The target is the phosphohistidine phosphatase SixA.

Target sequence: MPVLILARHAKAEAEGPRDFERSLNAKGLTQAVEAGAEIAERWSPDVAIASAARRTVQTGQAVVEAVNRNNGEPETGTGLELRQDESLYNGGVEDWIDAINSIPADSQCAYIVGHQPTVAEVVGHLSSSSGVPDEFRPSSLAVFTLESWDIEPGNYPEPELRVFLGV

Starting antibody Fv, with residues numbered sequentially along the heavy (H:) and light (L:) chains to distinguish them from unprefixed target residues: VH: QVQLQQSGPGLVKPSGTLSLTCAVSGASFRPVDLYSWVRQSPGRGLEWIGGILLSGKTNYSPSLKSRVTMSVDQPKNQFSLHLTSVTAADTAVYYCARSSGLRTYWGQGTLVTVSS VL: DIQLTQSPSSLSVSVGDRVTITCRASQAISIYTAWYQQKPGKAPKLLLYAIFILESGVPSRFSGSGSGTDFTLTISSLQPEDFATYYCQHVYLRLFFGGGTKVEIK

This is the structural model for those sequences.
Amino acid sequence: MPVLILARHAKAEAEGPRDFERSLNAKGLTQAVEAGAEIAERWSPDVAIASAARRTVQTGQAVVEAVNRNNGEPETGTGLELRQDESLYNGGVEDWIDAINSIPADSQCAYIVGHQPTVAEVVGHLSSSSGVPDEFRPSSLAVFTLESWDIEPGNYPEPELRVFLGV
Amino acid sequence: QVQLQQSGPGLVKPSGTLSLTCAVSGASFRPVDLYSWVRQSPGRGLEWIGGILLSGKTNYSPSLKSRVTMSVDQPKNQFSLHLTSVTAADTAVYYCARSSGLRTYWGQGTLVTVSS
Amino acid sequence: DIQLTQSPSSLSVSVGDRVTITCRASQAISIYTAWYQQKPGKAPKLLLYAIFILESGVPSRFSGSGSGTDFTLTISSLQPEDFATYYCQHVYLRLFFGGGTKVEIK
């Protein structure tokens, strides 16, 4: 059964000259590598999509690196690659659904990282229950088990929720 | 504290085999970590030799690939380098490295001289 | 294939000068960029890792920044002990090294 991982980027610098270019801070870098190690060990995504903002790309790249190492892919240009999706930067739930619908039918696990508040809204859109926390902190994951990549809103069991401390 | 301790002979005859071992203490081997060998010839920059994953899969520098073998001994918490058919051009300081989390940890370095 | 281009290859500078060394990757790279200092006859010494995190015992005059393809090492006020060669290093699925920057007395 396919697994869908919906993620919020790790902690970023509070300010920068342009929001799109804000980078992860030191805590965020630690959160990203912690999340990447667990994602690789437990789920091993074969699709990785990130909002094109620097902080989401940095978060997703840590995940891709961990997955490729865990899968024994020591060479550059092989294994999992991070796809950047500009529509996820300022997009809504519909843009996330479009990204999910773009996942190949034979994918076993897909990872998508973006921003609040939209990532929590997507989790609520999919969930059959109120298992989504009010607060979806930096580095948070929601993990859904699906029947197929044909998404049915409101039809999925409570997701597994994870957050990484970055300590 | 994670430490990498290198061992192996510092003198190798031409056409012989250079063999070095790196023992890791303070951390267990993990599938997500990268274990590397690097060298530096006199007056030159740092040269990547190759990397190995816990799975045993390897990636070697194209210029050295025909002469390099690396291995992991997980029970002993060690990884090793073998470089065959050495010449004077292989005289260098050899370093092992472990890339884990945000940083790379380095061994102390071993000067290997290729001389008759 | 990722290449790290370090610039400049050498500098002639004076004590007290602000020094900036750049490391440019041929494509966007991960968060594992590090900087090393090496003096003649000595092993390289880690200064910074994860782009900007200072190694324990390294003076605060050293700082790092960057993202994507461009990374910098800055020495805010050069000291006599800082004349050395500096290397950037990056980790993706293997180790990559810049060619080095020799910082010499003017």

All structures and binding effects described here are computed, and none is measured.

The first trial applies H:L53K and L:Y92H to the starting design, which serves as the reference. The variant comes out behind in the prediction. In CDR-L3, L:Y92 forms a backbone hydrogen bond to R69, whereas the histidine lies against R69, P74 and E75 and bonds to the backbone of E73. H:K53 is as peripheral as the leucine it replaces. L:Y32 gains contact with R69, but H:V32 loses its backbone bond to that residue, and the new contacts apparently do not make up for what is lost.

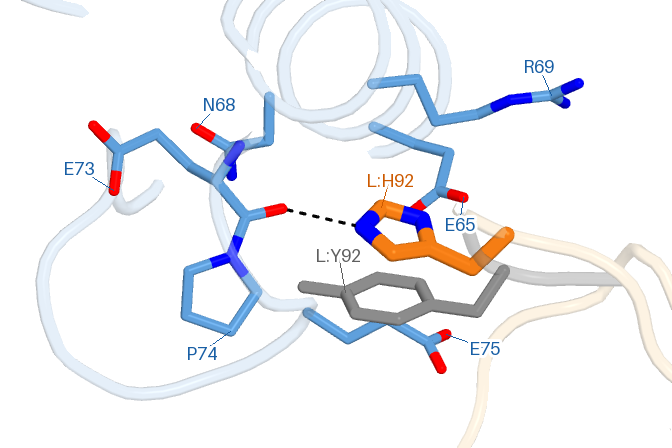
L:Y92H near E65, R69 and E73 to E75, with the old binder laid onto the new pose, the old side chain gray, the new one orange and target residues blue. In every panel, a dashed line is a polar contact in that particular model; the text goes by what most predictions agree on, which may be fewer bonds.

Trial 2 combines H:P31E, H:V32E and L:I51N. Predicted affinity is far lower, and no reliable binding arrangement emerges. In the reference, H:V32 of CDR-H1 rests against A37 and N70, H:P31 grazes N70, and L:I51 has no stable partner. Placing carboxylates beside a small nonpolar residue and the acidic E41 plausibly brings both repulsion and a desolvation cost, although no mutation is tested alone.

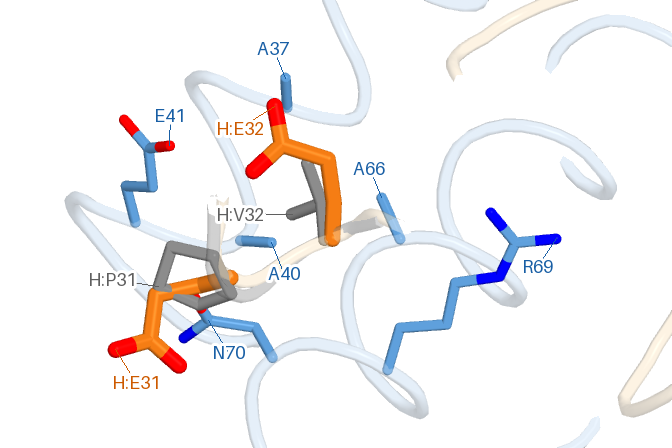
H:V32E and H:P31E near A37, E41, R69 and N70, with the variant laid onto the earlier pose.

Trial 3 introduces H:L34I, L:A28V and L:L93K. The variant falls far behind in the prediction and cannot be placed on the target with confidence. L:L93 normally lies against R69, while H:L34 only brushes it and L:A28 makes no lasting contact. A lysine next to that arginine would pair like charges, which makes it a suspect rather than an established cause.

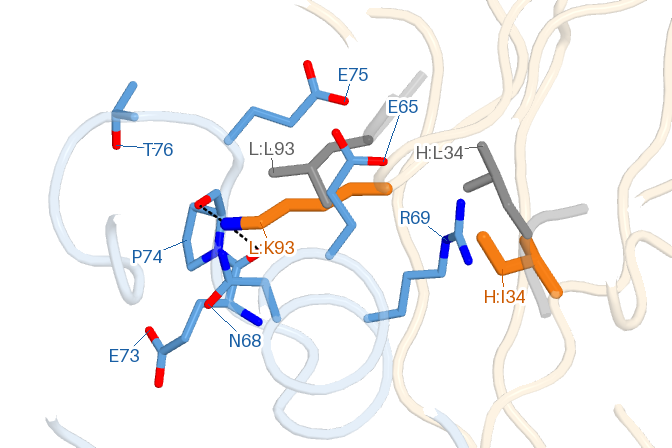
L:L93K and H:L34I with target residues including R69 and E73 to T76.

In trial 4, H:S55N, H:N59H and L:I31Q are together predicted to diminish binding. Neither CDR-H2 position holds a contact before or after. L:I31 in CDR-L1 skims L29, and the glutamine adds only faint contacts with Q58, A62 and E65. A polar amide may suit the neighboring leucine less well, but these marginal changes explain little.

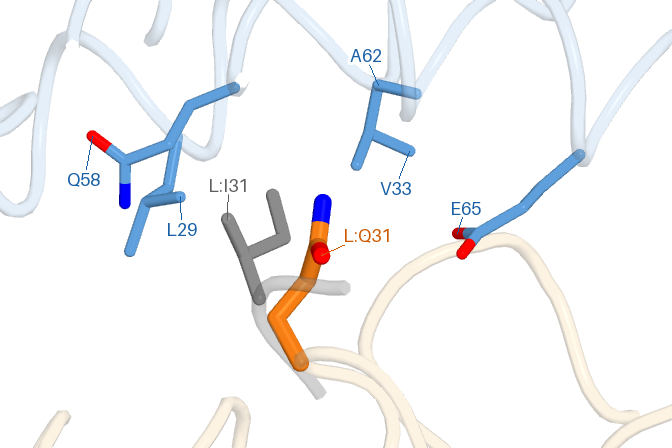
L:I31Q near L29, V33, Q58, A62 and E65.

Trial 5 pairs H:V32M with L:Y32I and leaves predicted affinity about the same. The longer methionine retains A37 and N70 and reaches A40 and A66, but loses the backbone bond to R69. The isoleucine gives up the tyrosine's packing against V33 and E65. Meanwhile, L:S30 gains a hydrogen bond to E65, L:Y92 bonds to N68 and L:L93 meets E73. Gains and losses seem to balance, and the reference stays.

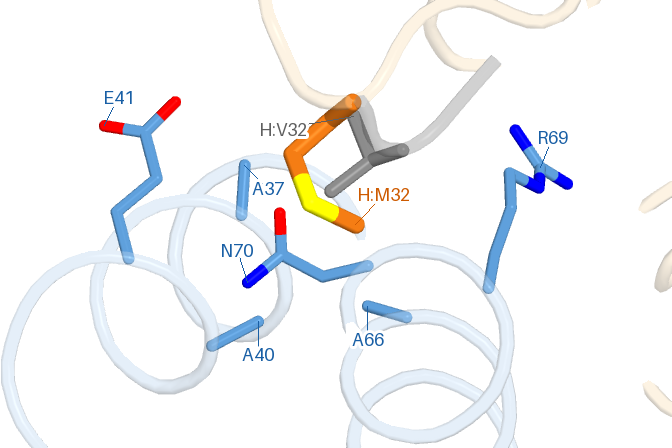
H:V32M among A37, A40, E41, A66, R69 and N70.

Trial 6 makes the single mutation L:Y92F, which comes out level in the prediction and is not kept. Phenylalanine preserves the backbone bond to R69 and sets its ring against E65 and T76. L:L93 picks up P74, while H:L102 loses T30. The tyrosine hydroxyl therefore appears dispensable in this design.

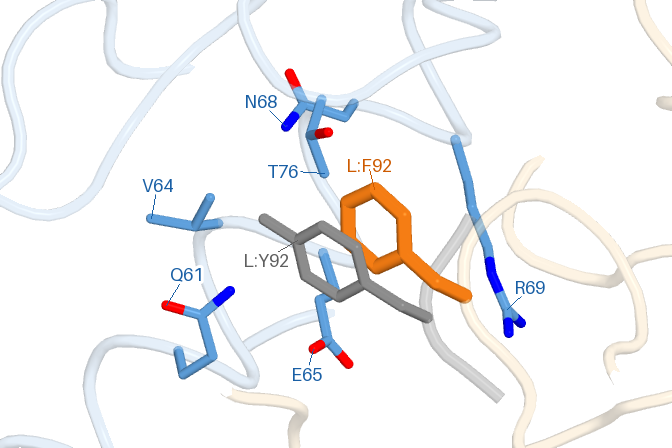
L:Y92F near E65, N68, R69 and T76.

Trial 7 brings together H:L34Y, H:L53F and L:R94D. Predicted binding is essentially unchanged, so the reference stands. Both new rings remain at the fringe of R69, like the leucines before them, and L:94 stays out of steady contact despite its reversed charge. L:S30 and L:Y32 gain hydrogen bonds to E65 and L:I29 meets E75, but L:Y32 leaves V33 and H:V32 loses its bond to R69. The extra bulk builds no close packing at the mutated sites.

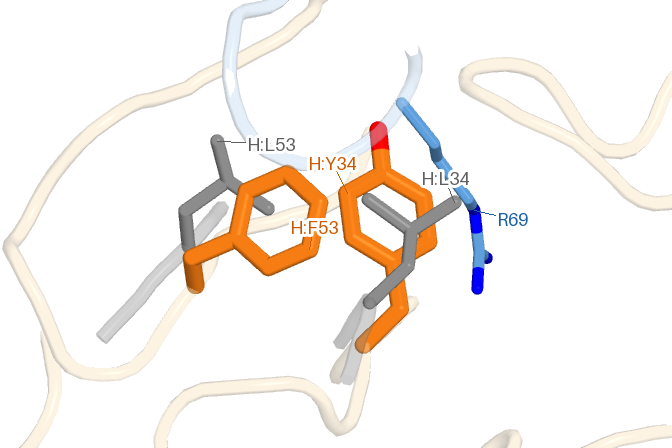
H:L53F and H:L34Y beside R69, with the old binder laid onto the new pose.

With H:L34E, H:L53M and H:L102V, trial 8 is predicted to diminish binding sharply, leaving no dependable model of the complex. H:L102 of CDR-H3 normally covers L29, T30 and V33, a largely nonpolar patch on a target helix that a shorter valine may fail to reach. The other two positions have only glancing contact with R69, though a poorly accommodated charge at H:34 could also contribute.

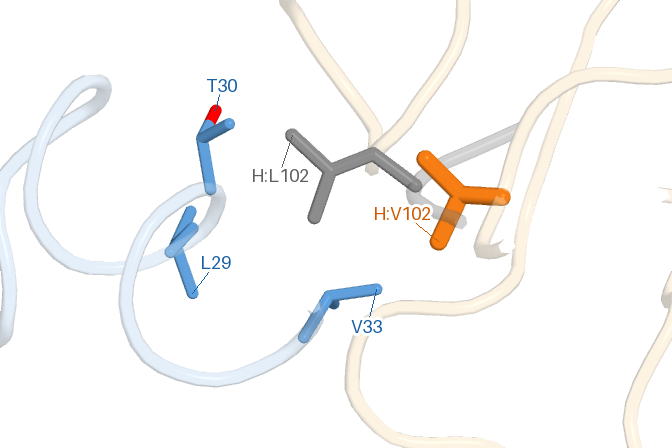
H:L102V beside L29, T30 and V33.

Trial 9 changes one CDR-H2 residue, H:N59F. The variant comes out ahead in the prediction and becomes the reference. The asparagine has no steady partner, whereas the ring just reaches G72, in the loop following the target helix that carries R69. Glycine leaves its backbone exposed for a flat side chain to approach. Still, the contact is light and H:V32 loses its bond to R69, so the contacts only partly explain the gain.

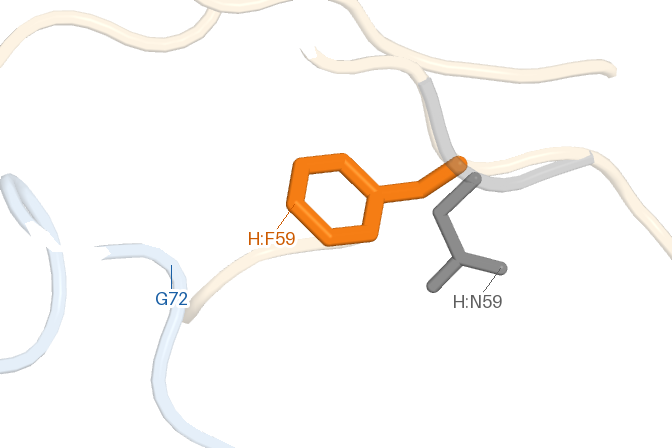
H:N59F near G72, with the old binder laid onto the new pose.

In trial 10, the lone mutation is L:I53L. Predicted affinity is much lower, and the binder no longer settles into a credible position. The isoleucine, in CDR-L2, sits against A26. Leucine has the same size and similar hydrophobicity but branches farther from the backbone, suggesting that exact shape matters here, either for meeting A26 or for supporting the CDR.

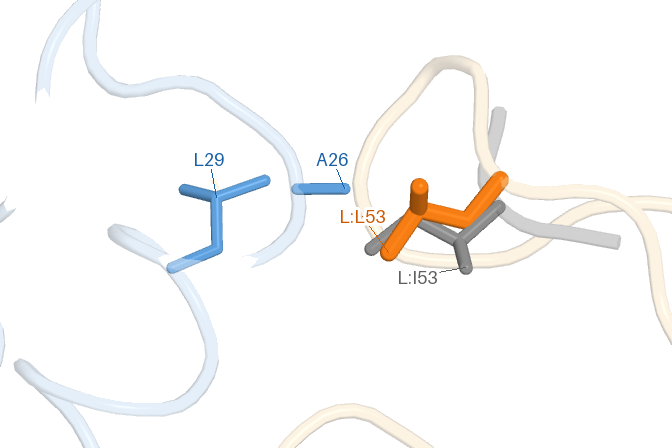
L:I53L near A26 and L29.

Trial 11 combines H:F59I, H:G101V and L:I53P, and ends far behind in the prediction. H:I59 loses touch with G72, H:V101 turns the glycine's slight contacts with V33 and R69 into close packing, and L:P53 meets L29 as well as A26. H:V32 regains its bond to R69 but leaves E41, which it contacts in the current reference. The added packing may come with strain, since replacing glycine and introducing proline both restrict the backbone. The variant also gives up H:F59 and L:I53, each favored in a single-mutation trial.

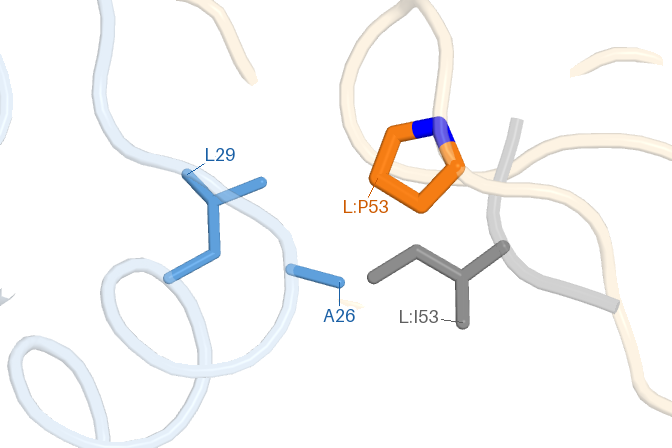
L:I53P near A26 and L29.

Trial 12 tests H:P31N alone, and predicted affinity is lower. The proline, which in this reference rests against E41, gives way to a residue that makes a backbone hydrogen bond to E41 without that packing. The bond seems a poor substitute for side-chain contact, perhaps because water can bond to these exposed groups just as well.

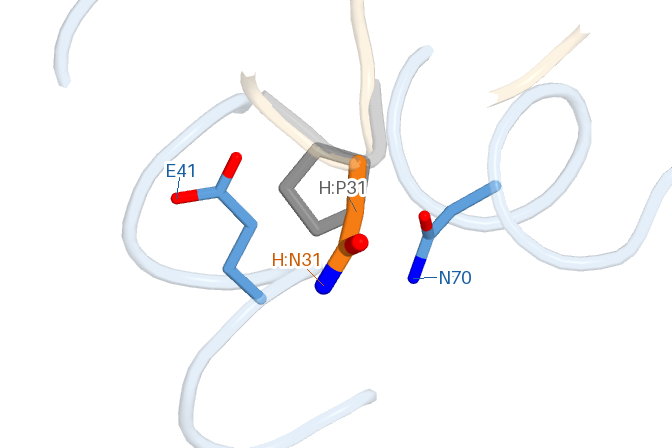
H:P31N near E41 and N70.

Trial 13 pairs H:P31R with L:L93W and is predicted to diminish binding greatly. The arginine turns from E41 to N70, touching it and bonding to its side chain and backbone. The tryptophan trades the leucine's contacts with R69 and G72 for P74 and E75. H:V32 recovers its bond to R69, H:L53 meets R69 and H:F59 meets P74. However, H:V32 leaves E41, and the reference's hydrogen bonds from L:H90 to E75 and from L:Y92 to the E73 backbone disappear. The large side chains may displace the binder from both E41 and the target loop.

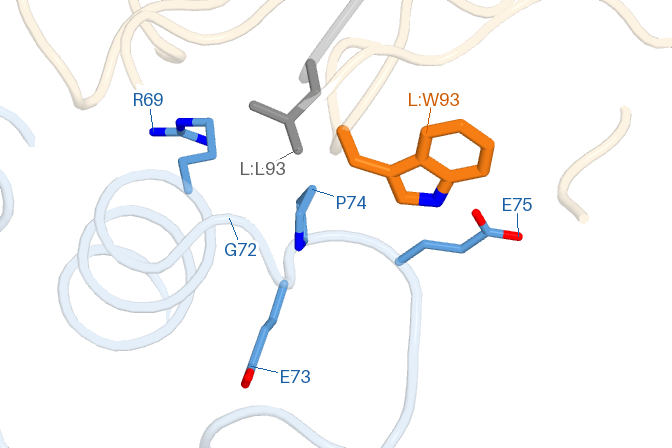
L:L93W beside R69 and G72 to E75.

In trial 14, H:L34V and L:V91Y are predicted to boost binding, and both pass into the reference. H:V34 merely grazes R69, as the leucine does, and L:91 has no stable target contact in either form. Around them, H:V32 regains its backbone bond to R69, H:F59 settles against G72 and L:S30 forms a backbone bond to E75, while L:Y32 loses V33. The effect is probably indirect, through the seating of the CDRs, and cannot be assigned to either mutation.

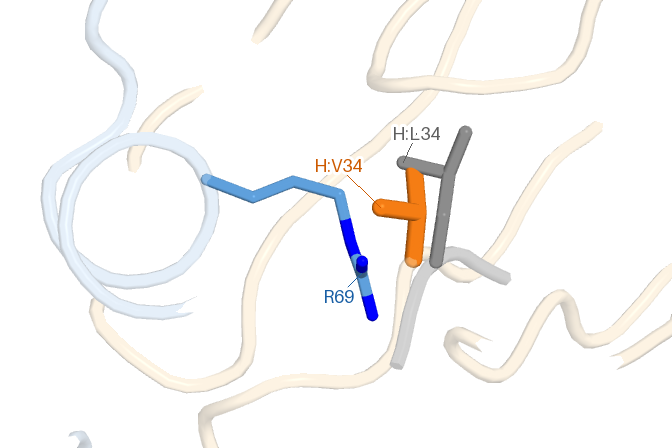
H:L34V beside R69.

Trial 15 adds a hydroxyl through H:F59Y. The prediction is about even, and phenylalanine stays. The tyrosine keeps no steady target contact, so the packing against G72 is lost at no evident cost. An aromatic ring here may help in some way other than that particular contact.

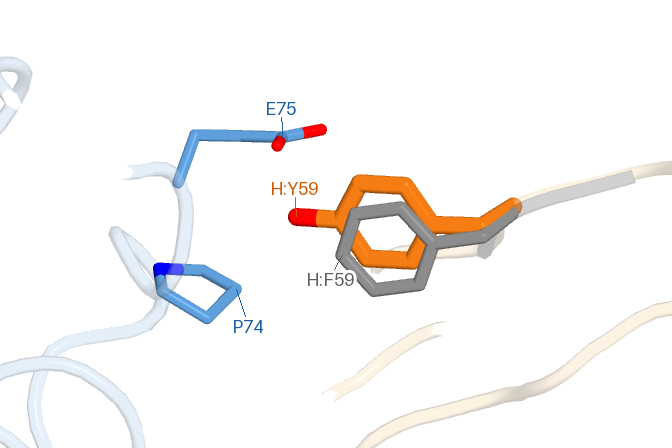
H:F59Y with P74 and E75, with the old binder laid onto the new pose.

Trial 16 introduces H:S28P, H:P31K and H:R103K. Predicted affinity is higher, and all three are kept. Like the earlier asparagine, H:K31 forms a backbone hydrogen bond to E41, but it also retains the packing that proline provides. Its positive charge may suit the glutamate, although the arginine variant suggests that charge is not enough. L:Y92 gains a backbone bond to R69, and L:S30 loses its bond to E75. H:28 and H:103 remain without steady contacts, yet they could shape their loops, so the lysine at H:31 cannot take sole credit.

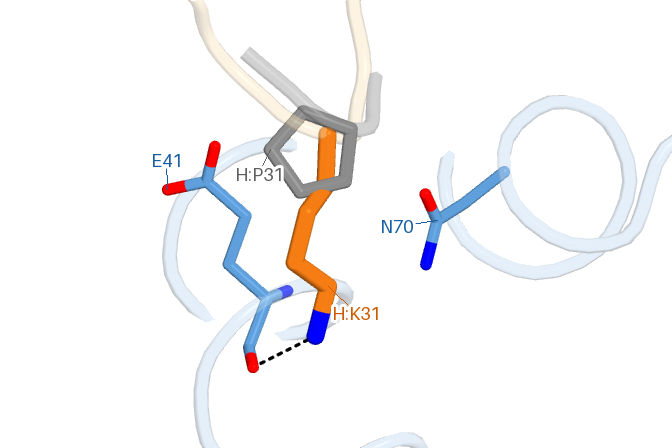
H:P31K near E41 and N70.

This last variant is the best overall and comes out far ahead of the start in the prediction, with a confidently modelled interface. It carries H:S28P, H:P31K, H:L34V, H:N59F, H:R103K and L:V91Y.

Final sequence: VH: QVQLQQSGPGLVKPSGTLSLTCAVSGAPFRKVDVYSWVRQSPGRGLEWIGGILLSGKTFYSPSLKSRVTMSVDQPKNQFSLHLTSVTAADTAVYYCARSSGLKTYWGQGTLVTVSS VL: DIQLTQSPSSLSVSVGDRVTITCRASQAISIYTAWYQQKPGKAPKLLLYAIFILESGVPSRFSGSGSGTDFTLTISSLQPEDFATYYCQHYYLRLFFGGGTKVEIK

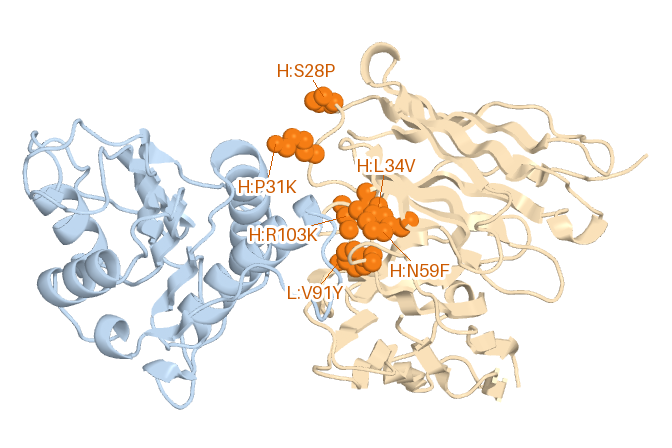
The whole final complex, with the target pale blue, the binder pale orange and side chains that differ from the start as orange spheres.

Against SixA, the predictions favor nonpolar side chains along the helical face from A26 to A37. L:I53 and L:F52 cover A26, L:F52 and L:I31 meet L29, H:L102 covers T30 and V33, and H:V32 rests against A37. At E41 they favor retained packing with basic residues nearby, as H:K31 supplies packing and a backbone bond while H:R30 forms a salt bridge.

On the other helix, R69 takes backbone hydrogen bonds from H:V32, H:S99 and L:Y92 and packing from L:Y92 and L:L93, while E65 accepts bonds from L:S30 and L:Y32. The adjoining loop is held by H:K57 and H:F59 at G72, L:Y92 from E73 to E75, and L:H90 at E75. Either phenylalanine or tyrosine serves at H:59 and, in the starting design, at L:92.

The predictions most clearly disfavor leucine at L:53 and asparagine at H:31, each tested alone. On the weaker evidence of combined mutations, they also argue against acidic residues at H:31 and H:32, a shorter side chain at H:102, and lysine or tryptophan at L:93. Added contacts are an unreliable guide, and positions with little direct contact, such as H:34 and L:91, deserve attention as well.